Mutational analysis of a minibinder against a Paracoccus DUF6894 protein

The binding site on the DUF6894 domain-containing protein from Paracoccus posed a mixed chemical problem. Aromatic and aliphatic side chains lay among acidic ones, so a binder had to cover nonpolar surface alongside carboxylates, which are costly to remove from water.

Target sequence: MPRFYFHLDYPSGTTKDPEGSDHPNLEAARIEARVGLRELAADYLVAGRLLEPHGISICNAAGECLTIVSAAEAITEIIPLDVLRLPASH

Starting minibinder, 88 residues: VPETEEDRRLFRVVVELFEREGAPRPIRARTAVINGRDLRRARAIYRGASGRIRMTIEEVPRTPEALAEARSRPRMFLVHVREMVRRQ

In the starting design, the binder's third helix lay against target Phe6, Leu8, Tyr10, Gly36 and Leu40, while its second strand met target Glu39 and Asp43. Each mutant was compared with the best design so far, termed the reference. Structures and outcomes alike came from computation, not from an assay.

1. Binder Ile27, a second-strand residue that only grazed target Ala47, was mutated to Tyr. The mutant ranked far higher and became the reference. Tyr27 lay against target Tyr44, Ala47 and Arg49, and binder Glu19 gained a salt bridge to that arginine. The ring probably reached surface that the shorter isoleucine had left uncovered.

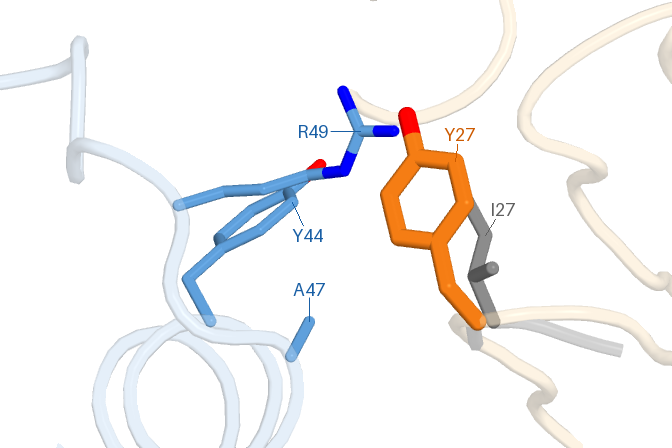
Binder Ile27 to Tyr, with the old side chain in gray, the new one in orange, and target Tyr44, Ala47 and Arg49 in blue. Dashes in these pictures mark polar contacts in a single prediction; the discussion ignores those that don't recur across predictions.

2. Binder Glu19 to Tyr replaced the loop residue paired with target Arg49. This was predicted to impair binding severely, and the reference was kept. No reliable complex emerged, but loss of the salt bridge, which a neutral ring cannot form, was a plausible cause.

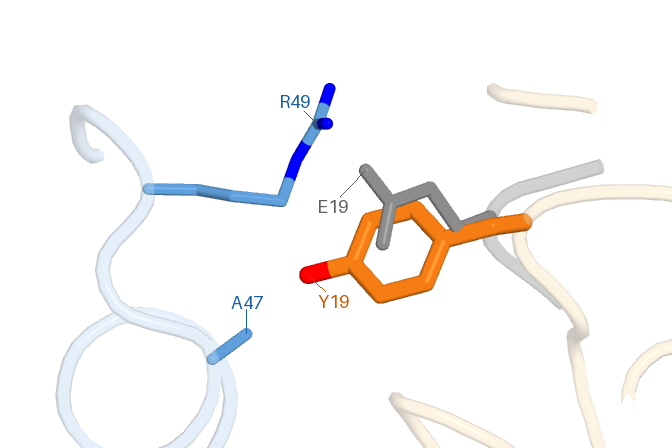
Binder Glu19 to Tyr, with target Ala47 and Arg49.

3. Two mutations were made in the binder's third helix, Arg86 to Phe and Arg87 to Ile. Arg86 had touched target Tyr10 and hydrogen-bonded to Ser12 and Thr15; Arg87 had contacted target Tyr44 and the Leu50 backbone and paired with Glu52. The mutant ranked far lower and was discarded. Its placement was uncertain. Neither nonpolar side chain could have kept the polar contacts, although their separate effects were unknown.

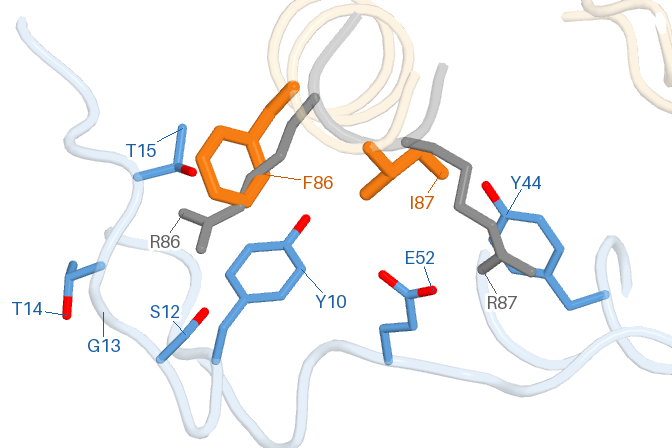
Binder Arg86 to Phe and Arg87 to Ile, overlaid on the earlier pose, with target Tyr10, Ser12, Thr15, Tyr44 and Glu52.

4. Binder Glu19 to Tyr was combined with Met76 to Thr. The glutamate had paired with target Arg49, and the third-helix methionine had rested on target Phe6, Glu32 and Gly36. A large loss of binding was predicted, so the reference stood. There was no dependable structure, and because Tyr19 alone had been very damaging, little could be inferred about Thr76.

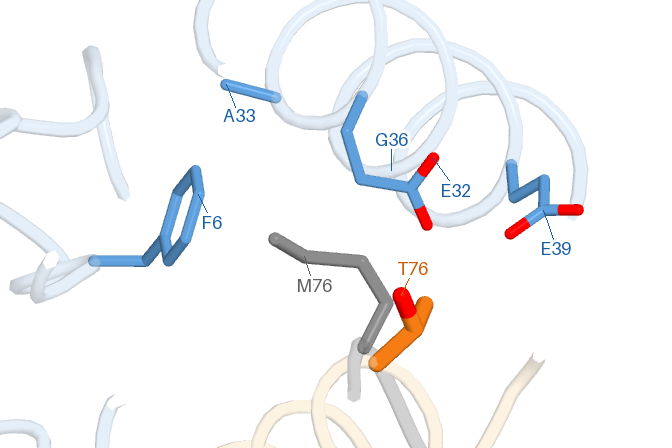
Binder Met76 to Thr, overlaid on the earlier pose, with target Phe6, Glu32, Ala33, Gly36 and Glu39.

5. Binder Arg41 to Lys and Arg82 to Met were introduced together. Arg41, in the first helix, had formed a salt bridge with target Glu19; Arg82, in the third, had formed one with target Asp17 and touched Thr15 and Pro18. The pair ranked far lower and was dropped. The binder could not be placed with confidence. Removing a positive charge beside this acidic target loop may have been costly, but the lysine could also have contributed.

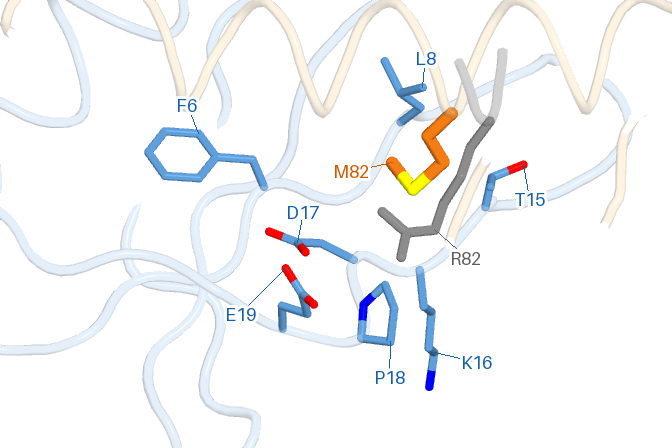
Binder Arg82 to Met, with target Thr15, Asp17, Pro18 and Glu19.

6. On the binder's second strand, Tyr27 to Asp accompanied Arg28 to His. The tyrosine had covered target Tyr44, Ala47 and Arg49, while the arginine had paired with target Asp43 and hydrogen-bonded to Tyr44. The mutations were predicted to impair binding greatly, and neither was kept. No clear binding mode remained. Losing the ring and making the strand more negative near target Asp43 were both possible causes.

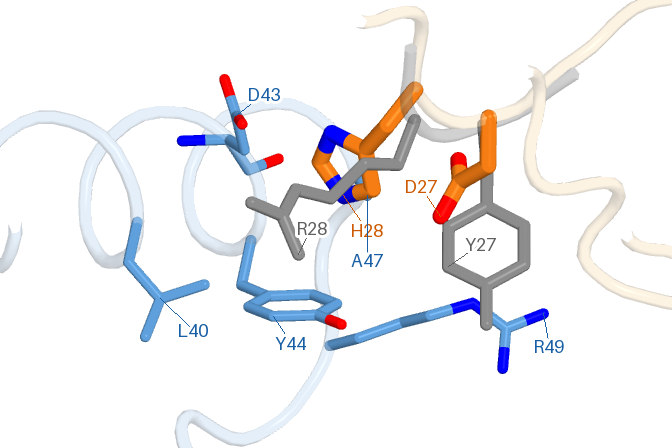
Binder Tyr27 to Asp and Arg28 to His, overlaid on the earlier pose, with target Asp43, Tyr44, Ala47 and Arg49.

7. Binder Arg30 to Tyr was paired with Asp38 to Asn. From the second strand, Arg30 had engaged target Asp43 and the Glu39 backbone; Asp38, in the first helix, had made no lasting contact. This mutant ranked far below the reference and was set aside. Without a reliable complex, suspicion fell on the lost Arg30 salt bridge, though the mutations were not separated.

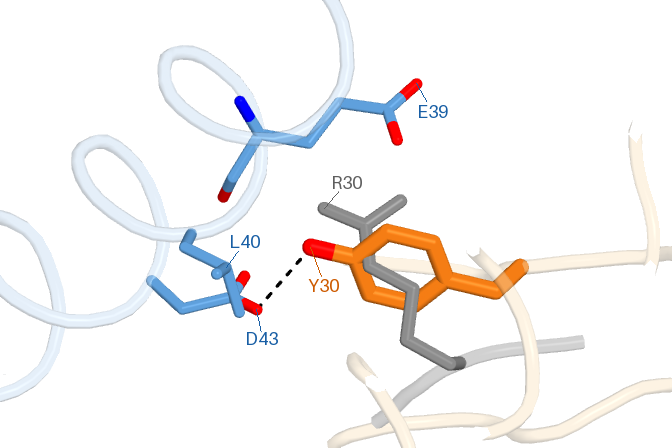
Binder Arg30 to Tyr, with target Glu39, Leu40 and Asp43.

8. Binder Arg30 to Lys altered the same partner of target Asp43 and the Glu39 backbone. The ranking was essentially unchanged, and the reference retained arginine. Lysine kept the salt bridge but not the backbone hydrogen bond, suggesting that charge mattered more here.

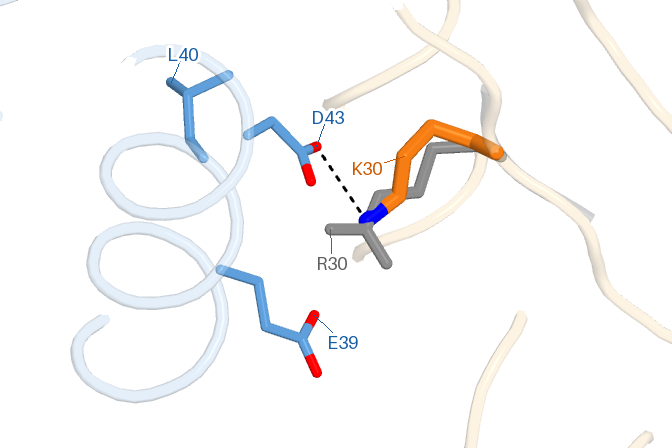
Binder Arg30 to Lys, with target Glu39, Leu40 and Asp43.

9. The binder's third helix received Arg75 to Lys and Glu83 to Asp. Arg75 had touched only target Ser21; Glu83 had lain against target Leu8, Leu40 and Tyr44, hydrogen-bonding to the tyrosine. Together they were predicted to improve binding greatly, and both entered the reference. Lys75 reached target Phe6, the Gly20 backbone and the carboxylates of Asp17 and Glu19, while Asp83 kept the glutamate's contacts and added a hydrogen bond to target Tyr10. Binder Met76 and Val79 gained contact with target Ala33 and Leu8, respectively, although binder Arg28 lost its hold on target Tyr44. The shorter side chains may have seated the helix more closely, but neither could be credited alone.

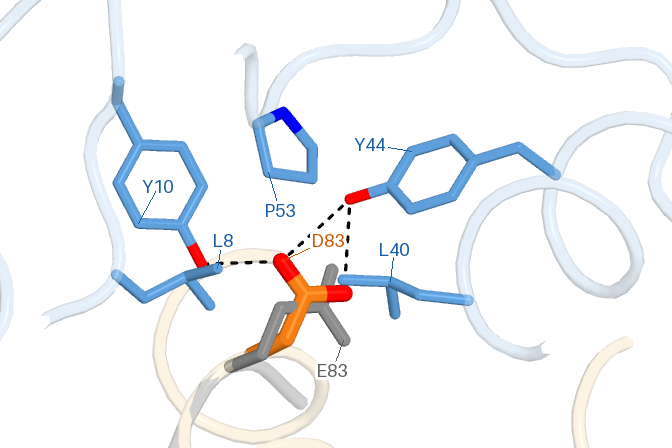
Binder Glu83 to Asp, with target Leu8, Tyr10, Leu40 and Tyr44.

10. Binder Arg73 to Gln was made with Arg87 to Gln. The loop residue Arg73 had touched target Glu32 and paired with Glu39, and Arg87 had touched target Tyr44 and paired with Glu52. The mutant ranked lower and was not retained. Gln73 made no persistent contact, Gln87 kept only target Tyr44, and binder Lys75 lost its bridge to target Glu19. Reduced charge pairing was a likely reason, with each mutation's share unresolved.

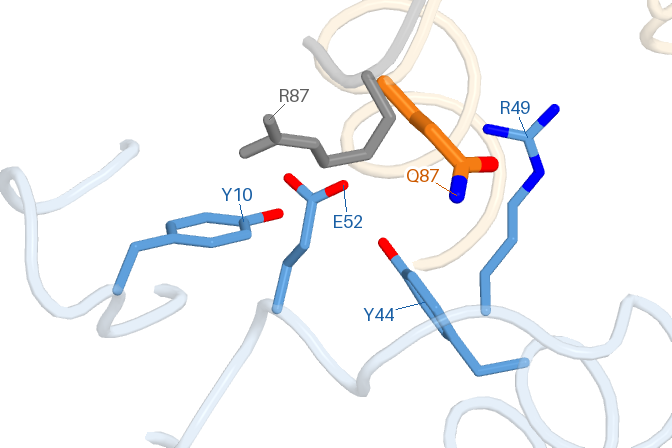
Binder Arg87 to Gln, with target Tyr10, Tyr44, Arg49 and Glu52.

11. Binder Met76 to Tyr changed the residue lying among target Phe6, Glu32, Ala33 and Gly36. Predicted binding was strongly impaired, so methionine stayed. Tyr76 hydrogen-bonded to target Glu32 and lay on Val35, Gly36 and Glu39, and neither it nor binder Lys75 touched target Phe6. The rigid ring apparently did not fit where flexible methionine had.

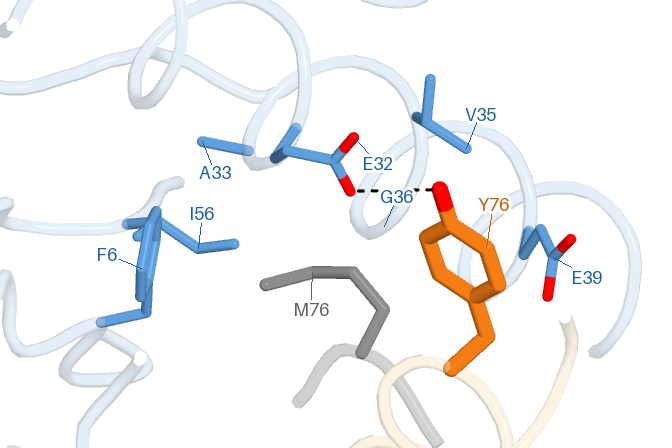
Binder Met76 to Tyr, with target Phe6, Glu32, Ala33, Val35, Gly36 and Glu39.

12. Binder Asp83 to Tyr and Arg86 to Val replaced residues that had hydrogen-bonded to the target, the former at Tyr10 and Tyr44 and the latter at Ser12 and Thr15. The mutant ranked far lower, leaving the reference in place. No trustworthy structure resulted. Crowding by the larger ring, loss of those hydrogen bonds, or both might have been responsible.

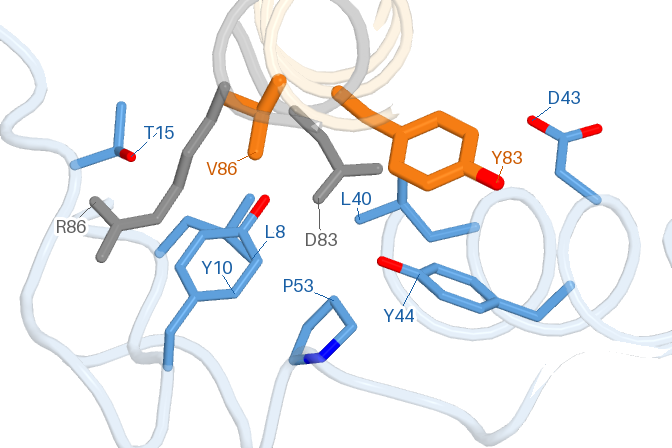
Binder Asp83 to Tyr and Arg86 to Val, with target Leu8, Tyr10, Thr15, Leu40 and Tyr44.

13. Binder Arg87, which had touched target Tyr44 and paired with Glu52, was mutated to Asn. The mutation was predicted to impair binding and was dropped. Asn87 hydrogen-bonded to target Tyr44 and still touched Glu52, without the salt bridge. Binder Lys75, Met76 and His80 also lost contacts, with target Gly20, Ala33 and Gly36, respectively, so the cost may have come from poorer seating of the helix.

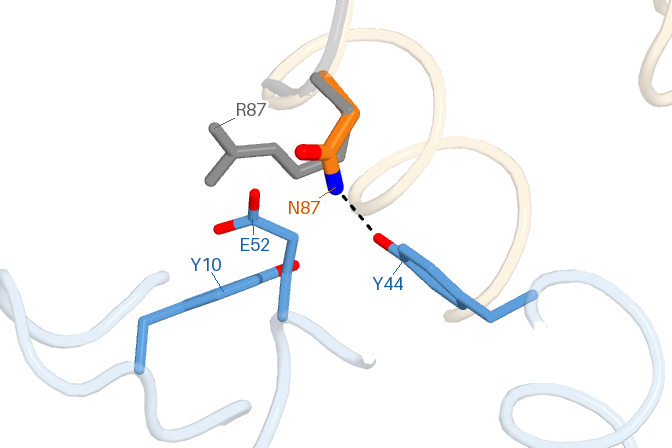
Binder Arg87 to Asn, with target Tyr10, Tyr44 and Glu52.

14. Binder Arg73 to Lys was joined by Leu78 to Trp. Arg73 had engaged target Glu32 and Glu39, whereas Leu78, in the third helix, had merely brushed target Glu19. This combination ranked far lower and was discarded. Neither new residue held a contact, and binder Lys75 no longer lay against target Phe6 or Asp17. Lysine may have lacked the reach of Arg73, or the bulky tryptophan may have disturbed the helix's fit.

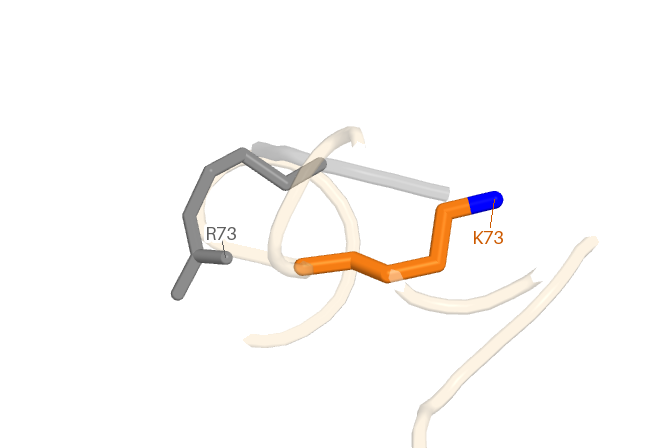
Binder Arg73 to Lys, with the old binder overlaid on the new pose and no target residue near enough to be drawn.

15. Binder Asp38 to Asn was combined with Arg87 to Gln. Asp38 had lacked a consistent target contact, while Arg87 had met target Tyr44 and paired with Glu52. The mutant was predicted to improve binding and became the reference. The contacts did not explain this: Asn38 gained none, and Gln87 kept only target Tyr44. Removing a negative charge may have eased repulsion from the acidic target, but neither mutation was tested alone.

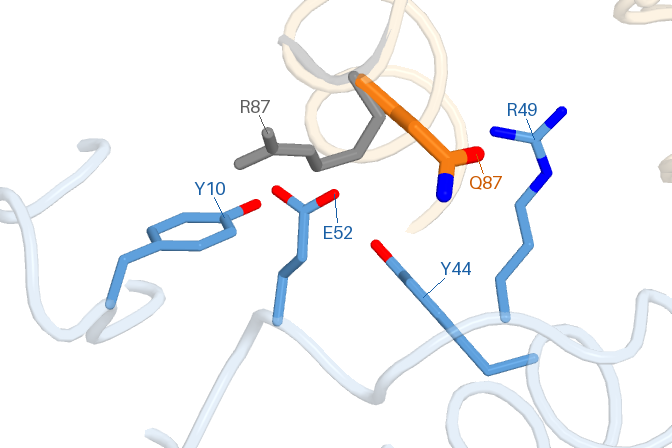
Binder Arg87 to Gln, shown with target Tyr10, Tyr44, Arg49 and Glu52.

16. Binder Lys75 to Phe and Gln87 to Leu were made together. Lys75 had contacted target Phe6, Gly20 and Ser21 and paired with Asp17 and Glu19; Gln87 had rested on target Tyr44. The mutant ranked far lower and was not kept. The binder shifted, with Phe75 against target Phe6, Leu8 and Asp17, and Leu87 against target Asp43, Tyr44, Ala47 and Arg49. The added nonpolar contact apparently did not offset the lost salt bridges, including that between binder Glu19 and target Arg49.

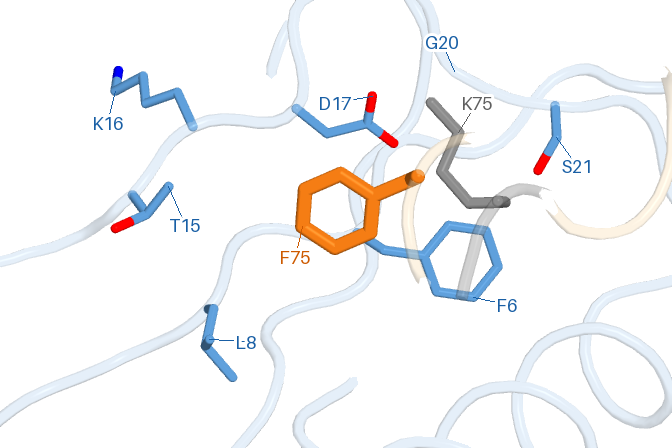
Binder Lys75 to Phe, with target Phe6, Leu8, Asp17, Gly20 and Ser21.

The best design overall was mutant 15, which carried Ile27 to Tyr, Asp38 to Asn, Arg75 to Lys, Glu83 to Asp and Arg87 to Gln. It ranked far higher than the starting design, and its interface was predicted with confidence.

Final sequence: VPETEEDRRLFRVVVELFEREGAPRPYRARTAVINGRNLRRARAIYRGASGRIRMTIEEVPRTPEALAEARSRPKMFLVHVRDMVRQQ

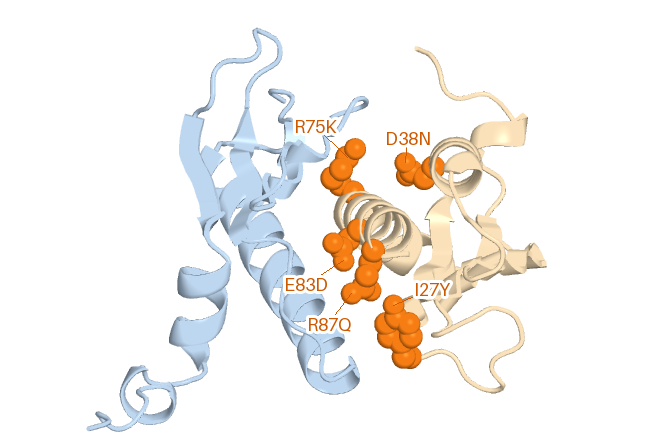
The whole final complex, with the target in pale blue, the binder in pale orange and the side chains that differ from the start as orange spheres.

The predictions favored a binder whose third helix fitted closely over the target's nonpolar residues, with charged partners around it. On that helix, they favored flexible Met76 against target Phe6 and, as a pair, Lys75 by target Asp17 and Glu19 with a short Asp83 bonded to target Tyr10 and Tyr44. Elsewhere they favored an aromatic ring at binder position 27 and an acid at 19, both facing target Arg49, and either arginine or lysine at 30, opposite target Asp43. Binder Arg28, Arg41, Arg73, Arg82 and Arg86 seemed worth keeping, although each was changed only in a double mutant. Binder position 87 could forgo its charge, at least as glutamine alongside Asn38, but asparagine there ranked lower. The predictions argued against tyrosine at binder position 76 and against trading the interface's salt bridges and hydrogen bonds for aromatic or aliphatic bulk.